The starting design is a nanobody modelled against a mostly helical patch of an HPt domain-containing protein from Algimonas. Structures and binding outcomes here all come from computation, and none has been measured.

Target: MSERQIDFDHLNKYVGGDVALTREIFGLFVHQTEMWGRGLDPASDDDVWESVTHSLKGSAKAVGAVNLATLCEAAEALVGDKRRMGARDVAVQNIEFAIEQIRTEIQRWEHAQSLKDLRGE

Starting nanobody: QVQLVESGGGLVRPGGSLRLSCAASGSISNVVARGWYRQAPGKQRELVARILRSGITKYADSVKGRFTISRDNAKNAVYLQMNSLKPEDTAVYYCNALLLGDGLYQYWGQGTQVTVSS

Predicted structure:
Amino acid sequence: MSERQIDFDHLNKYVGGDVALTREIFGLFVHQTEMWGRGLDPASDDDVWESVTHSLKGSAKAVGAVNLATLCEAAEALVGDKRRMGARDVAVQNIEFAIEQIRTEIQRWEHAQSLKDLRGE
Amino acid sequence: QVQLVESGGGLVRPGGSLRLSCAASGSISNVVARGWYRQAPGKQRELVARILRSGITKYADSVKGRFTISRDNAKNAVYLQMNSLKPEDTAVYYCNALLLGDGLYQYWGQGTQVTVSS
């Protein structure tokens, strides 16, 4: 059983169970992670790397994705003296995997909403 | 950083109309929702109207059919057209924006007074 990546209790503090608002937040999360993910390049200058990983961390915080936020914070530190050979490559792999897990949870959430619609709930 | 500024409030007789405007400074490309809330003396702040990034709108039952929310993305503005105003619409009206940036973050305007009285 995979661990849950989205903190729905965190989200409910902001959306109060509003399905339309929740769907909007998830849509923007997917858009932002696609946009910033294209810039997630181990060869980037330190400034670019910090900017992209910081932005992905912000997207993670919005959906309560603590695992992704932790990965992005650790990746953000891989600059200057702490930029070890291969460390950014591992960070990218881990971040990309965590994003895909979240997208899968969003798809499951959408499916659950569709089932409620069919049942009139 | 986003700043929201309301305008268009004032005194109007019952049955009259007002148009509120909310100009945003700064980038709102990460906006999830924009809206209008109101607070009458001694009451809690309540949602009046909301427009999502997608364009989907929501209204309080007490204003449906009388109020219309709209936006102009080129001017970075949101509007509330208020028709058939009633004394119970008297309140301070606040514009609001919910953004997805460093987490979820809400911005509020300073408020504009709307008074509906004979």

Residues are numbered sequentially along each chain, not by an antibody scheme. In CDR1, V32 rests on target E24 and I25. In CDR2, R50 and K58 form salt bridges with target D18, S54 hydrogen-bonds to target E24, and L52 and R53 lie against the target's A20–L28 stretch. CDR3 sets L98, L100 and L104 on a largely hydrophobic surface, pairs D102 with target K61, and joins G103 to target G58 through a backbone hydrogen bond.

Each mutant is compared with the template, the best design so far. Changes always refer to the binder.

## Mutant 1

N30→P/R53→P/L98→Q ranks far lower than the starting design. No reliable pose emerges. R53 lay against target L28 and L98 against target L21. Prolines may distort the loops, and glutamine suits a hydrophobic contact poorly, but these effects cannot be separated.

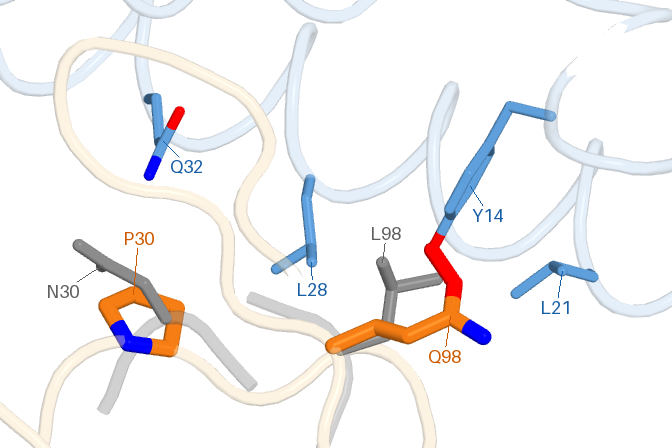
L98→Q and N30→P near target L21, L28 and Q32, with old side chains gray, new ones orange and target residues blue. These views use one predicted model apiece and draw its polar contacts as dashes; the text follows the consensus of the predictions, so the two can differ.

## Mutant 2

R50→F/D102→G/L104→Y is a much poorer predicted binder. Its placement is also uncertain. It gives up salt bridges to target D18 and K61 and puts a large ring where leucine met target Y14, I25 and A62. Any of these could contribute.

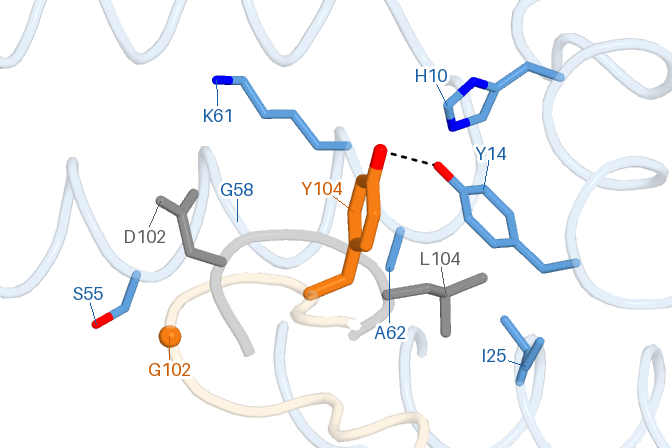
L104→Y and D102→G near target Y14, I25, K61 and A62.

## Mutant 3

S54→D ranks far lower. The model finds no dependable binding arrangement. Serine made two hydrogen bonds to target E24, one involving backbone, and aspartate probably brings a repelling negative charge to that glutamate.

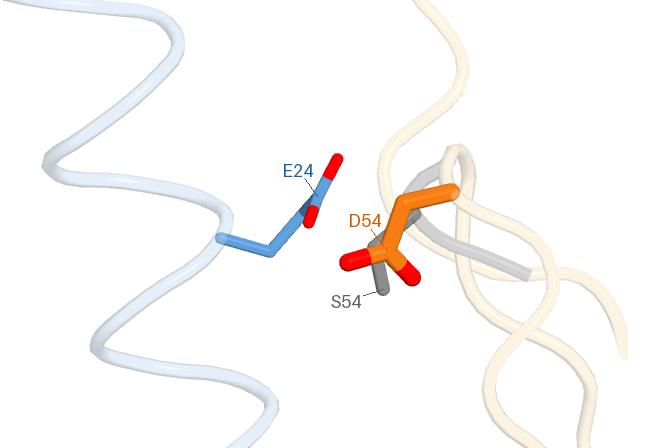
S54→D beside target E24.

## Mutant 4

N30→L ranks higher and becomes the template. Asparagine only grazed target L28 and Q32, whereas leucine settles against L28, a plausible hydrophobic gain. Binder V32 shifts from target E24 and I25 to L28, and binder R53 adds a backbone hydrogen bond to E24.

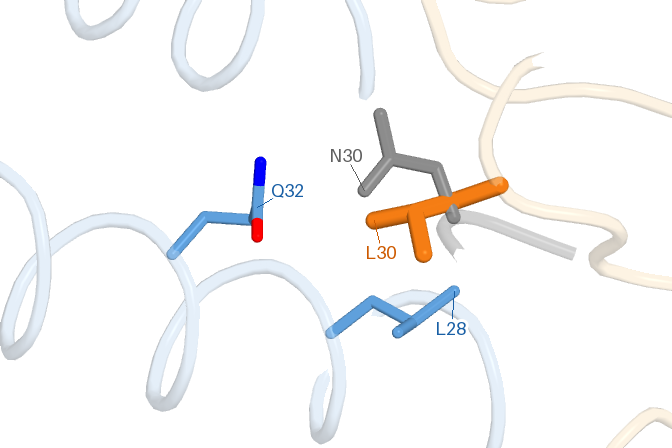
N30→L near target L28 and Q32.

## Mutant 5

L30→R gives a far poorer predicted binder. Arginine merely skims target L28, Q32 and W36, and the new contacts of binder V32 and R53 disappear. A long, charged side chain seems ill suited to this spot.

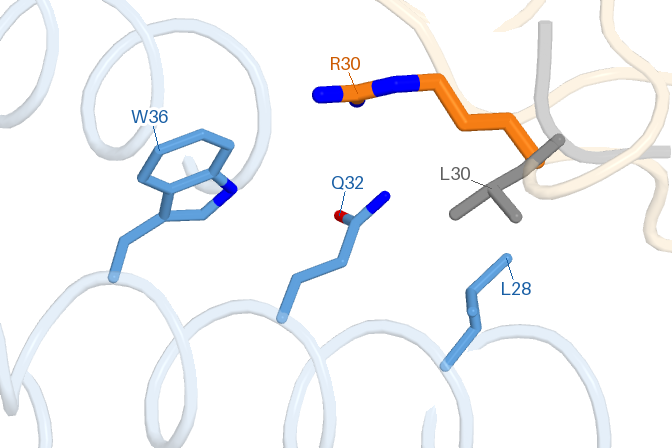
L30→R near target L28, Q32 and W36.

## Mutant 6

L30→S/L100→M/Q106→D ranks higher, and all three changes carry forward. In the template, L100 touched only target A62. Flexible methionine spreads across target I25, L28, F29, Q32 and A62 and makes a backbone hydrogen bond to Q32. Serine gives up the snug contact with L28, while position 106 still just brushes target Y14. Methionine is the likeliest source of the gain, though it is not tested alone.

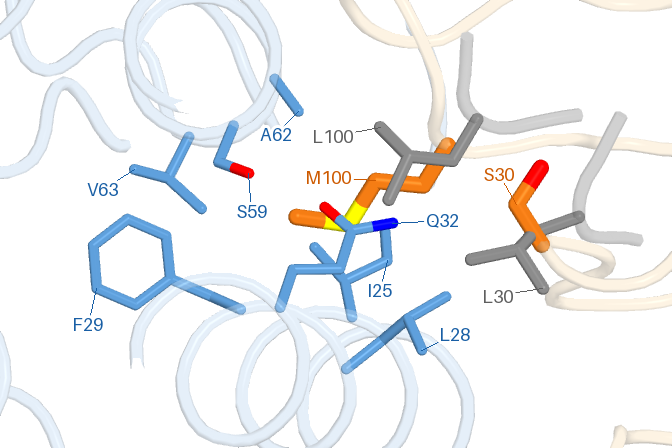
L100→M and L30→S near target I25, L28, F29, Q32 and A62.

## Mutant 7

Y105→V/D106→N is a better predicted binder and takes over as template. Position 105 has no lasting target contact before or after, and 106 stays marginal to target Y14. Binder M100 trades target I25 for S59, but the contacts do not clearly explain the improvement.

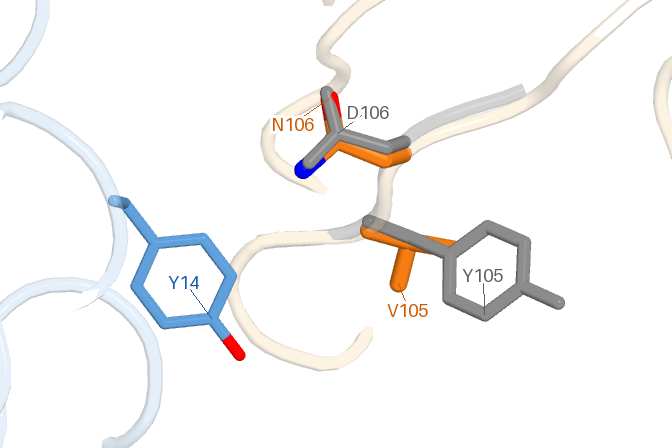
D106→N and Y105→V near target Y14.

## Mutant 8

With R53→T/M100→L, the design ranks lower. Threonine swaps arginine's contact with target L28 for a backbone hydrogen bond to target E24. Leucine loses target F29 and the hydrogen bond to target Q32, although binder S30 gains one there. Thinner hydrophobic coverage may be responsible.

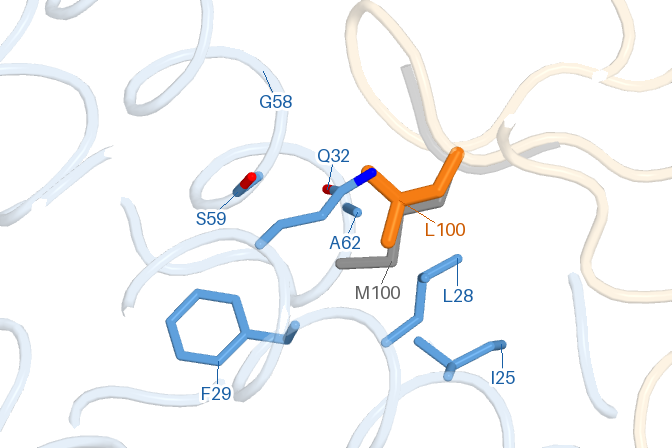
M100→L among target L28, F29, Q32, S59 and A62.

## Mutant 9

R50→Y/L104→F ranks far below the template. The salt bridge to target D18 becomes a hydrogen bond. Phenylalanine reaches target L11 but loses leucine's backbone hydrogen bond to target Y14, and binder M100 no longer rests on target Q32 or S59. This mutant alone cannot apportion the loss.

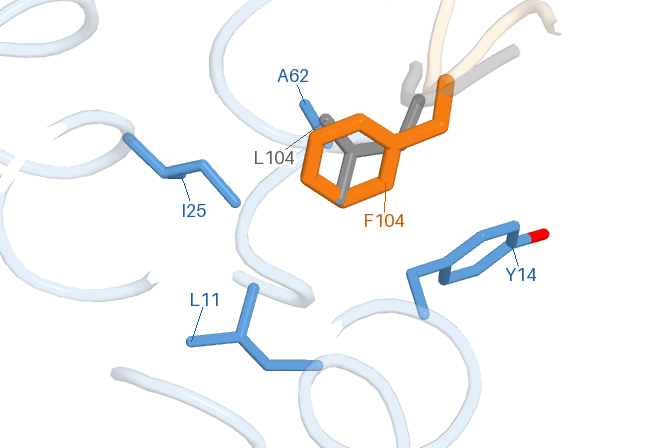
L104→F among target L11, Y14, I25 and A62.

## Mutant 10

V32→H makes a much poorer predicted binder. Valine sat on target I25, but histidine lies on target L28. Binder L52 and S54 lose their hold on target E24, including both hydrogen bonds, and new contacts form around target A20 and L21. The larger, polar ring appears to push CDR2 out of position.

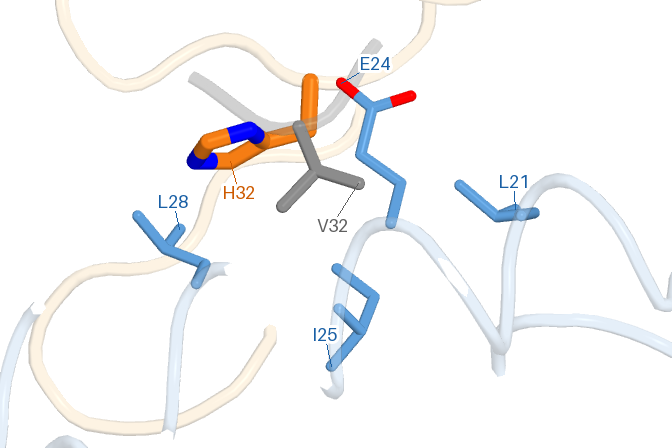
V32→H near target L21, E24, I25 and L28.

## Mutant 11

R53→F/S54→K ranks lower. Position 53 exchanges its contact with target L28 for a backbone hydrogen bond to target E24. Lysine keeps a backbone bond to E24 and leans against it, but loses serine's second hydrogen bond and forms no salt bridge. Opposite charge is no guarantee of a good pairing.

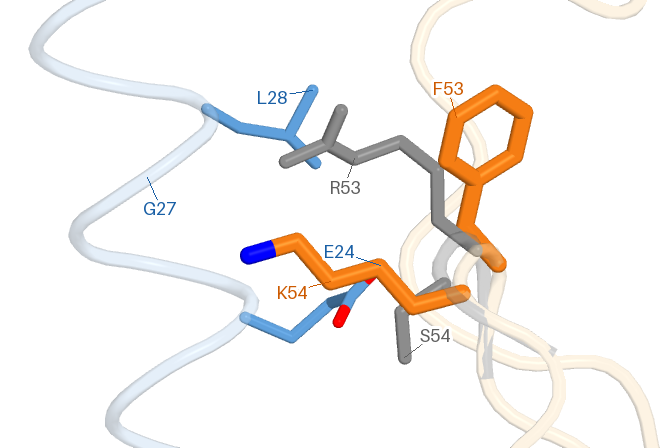
S54→K and R53→F near target E24, G27 and L28.

## Mutant 12

S54→L/M100→W is a poorer predicted binder. Leucine loses both bonds to target E24. Tryptophan covers methionine's patch plus target I25, but lacks the backbone bond to target Q32. Binder K58 also loses its salt bridge to target D18. Broader coverage apparently fails to offset these polar losses.

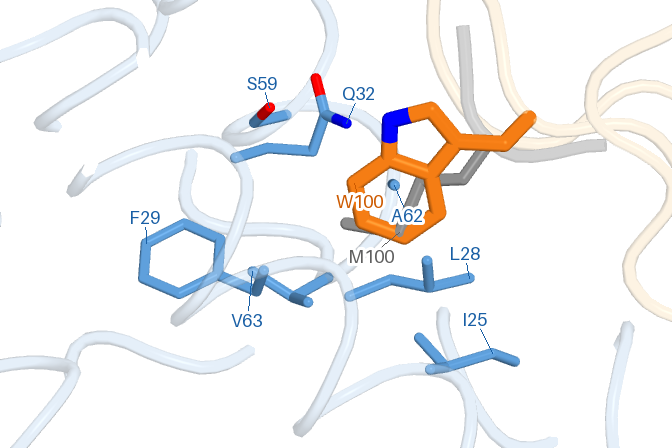
M100→W among target I25, L28, F29, Q32, S59 and A62.

## Mutant 13

G103→S ranks far lower. The backbone hydrogen bond to target G58 disappears, leaving only glancing contacts. Binder D102 loses its salt bridge to target K61, and binder M100 slips off target Q32 and S59. Glycine probably permits a close approach or loop shape that even serine disrupts.

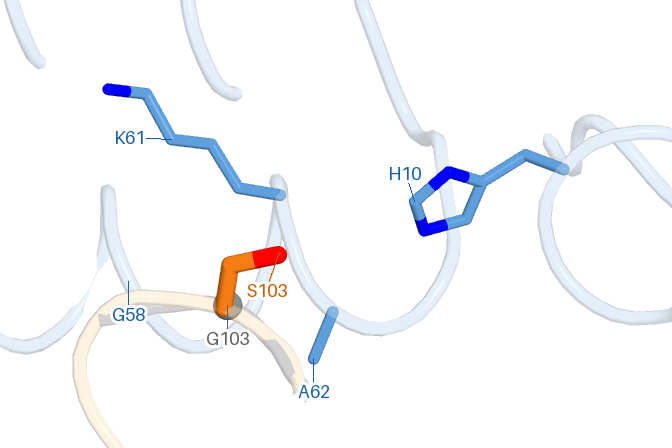
G103→S near target H10, G58, K61 and A62.

## Mutant 14

V31→S ranks about level with the template, which stays. Valine hardly reached target L28 and serine makes no persistent contact, so this side chain seems to contribute little.

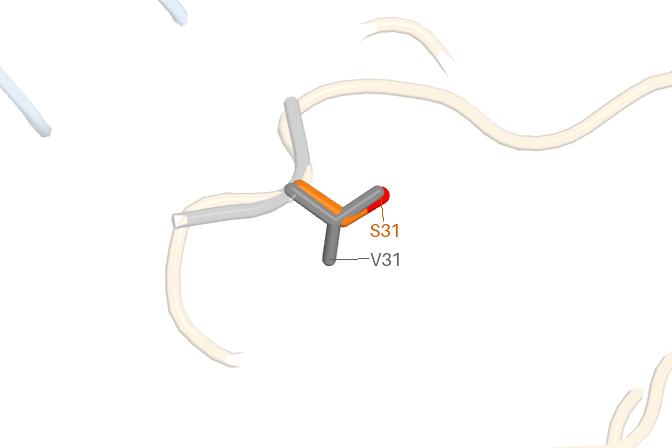
V31→S, with no target residue close enough to be drawn.

## Mutant 15

S30→N/M100→L/N106→Q yields a poorer predicted binder. Positions 30 and 106 remain peripheral. Leucine keeps the backbone bond to target Q32 but again misses target F29. The shorter reach may matter, though three residues change together.

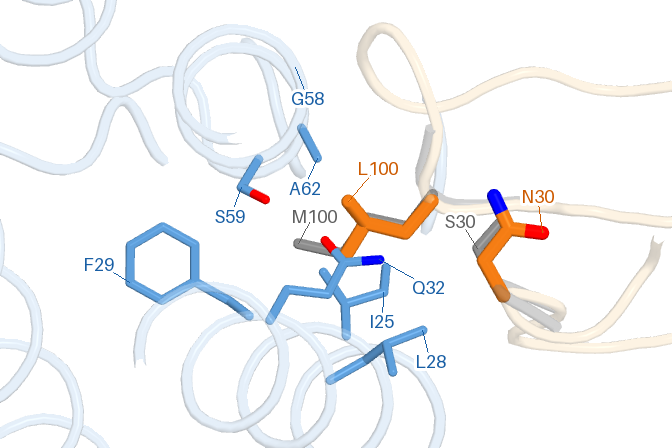
M100→L and S30→N near target L28, F29, Q32 and A62.

## Mutant 16

A33→S/M100→I leaves the ranking essentially unchanged and is not kept. Position 33 only brushes target L21 either way. Isoleucine retains target L28, Q32 and A62 while losing F29, S59 and the backbone bond to Q32. Those lost contacts therefore look dispensable, at least alongside S33.

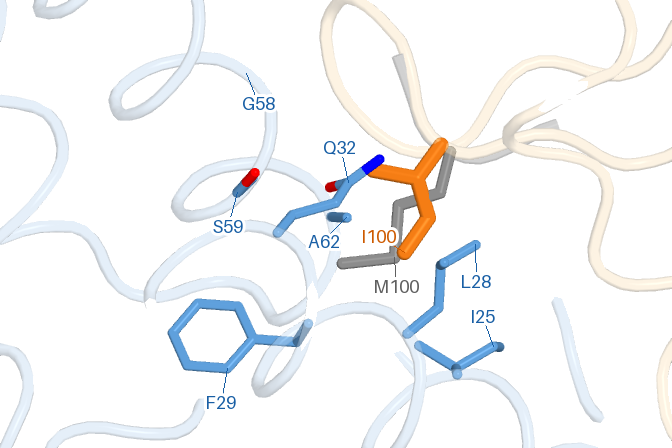
M100→I among target L28, F29, Q32 and A62.

## Mutant 17

L104→F by itself ranks far lower. As in mutant 9, the ring adds target L11 but loses the backbone bond to target Y14, while binder M100 moves off target Q32 and S59. This change is sufficient for a large drop, probably because the ring crowds a space that fits leucine.

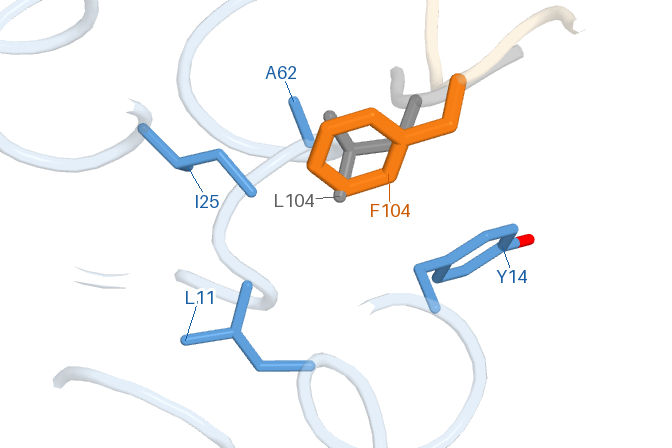
L104→F among target L11, Y14, I25 and A62.

## Mutant 18

R50→S is a comparable predicted binder, and the template stands. Serine drops the salt bridge to target D18 at no evident cost, perhaps because binder K58 still pairs with that aspartate.

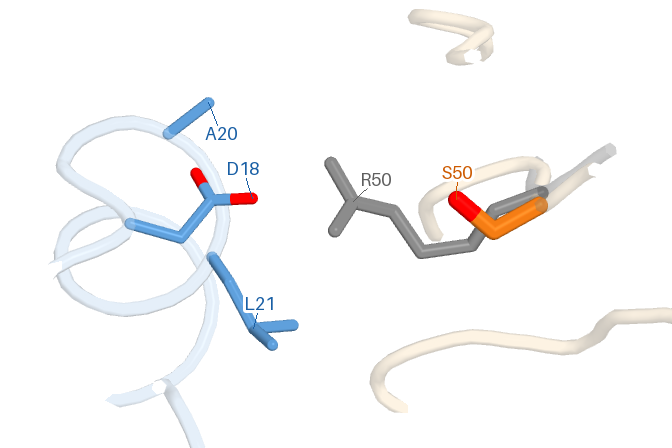
R50→S near target D18, A20 and L21.

## The final design

The best design is mutant 7, carrying N30→S/L100→M/Y105→V/Q106→N relative to the start. It ranks far higher than the starting design, and its interface is predicted with confidence.

Final nanobody: QVQLVESGGGLVRPGGSLRLSCAASGSISSVVARGWYRQAPGKQRELVARILRSGITKYADSVKGRFTISRDNAKNAVYLQMNSLKPEDTAVYYCNALLMGDGLVNYWGQGTQVTVSS

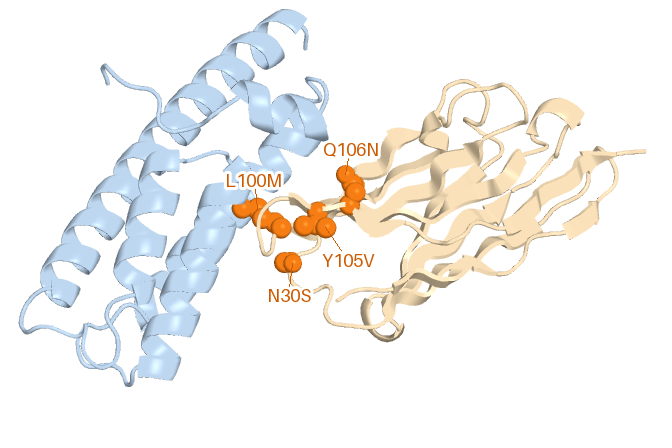
The final complex, with the target pale blue, the binder pale orange and side chains that differ from the start as orange spheres.

## What this target wants

The predictions favor a close-fitting CDR3. They call for glycine at 103 against target G58, and leucine rather than an aromatic ring at 104, among target Y14, I25 and A62. Position 100 suits an aliphatic side chain spanning target L28, Q32 and A62. The best design uses methionine there, although a mutant with isoleucine ranks similarly.

Around target E24 and I25, the models favor a small hydrophobic residue at binder position 32 and a small hydrogen-bonding one at 54, here valine and serine. Binder L52, R53 and L98 cover the neighboring helix surface, and binder K58 and D102 pair with target D18 and K61, though none of these five is tested alone. Binder positions 31 and 50 tolerate serine.

The changes to avoid, by these predictions, are negative charge at 54, arginine at 30, histidine at 32, even a small side chain at 103, and extra bulk at 104. Added contacts do not appear to help when they cost the hydrogen bonds to target E24, G58 or Y14.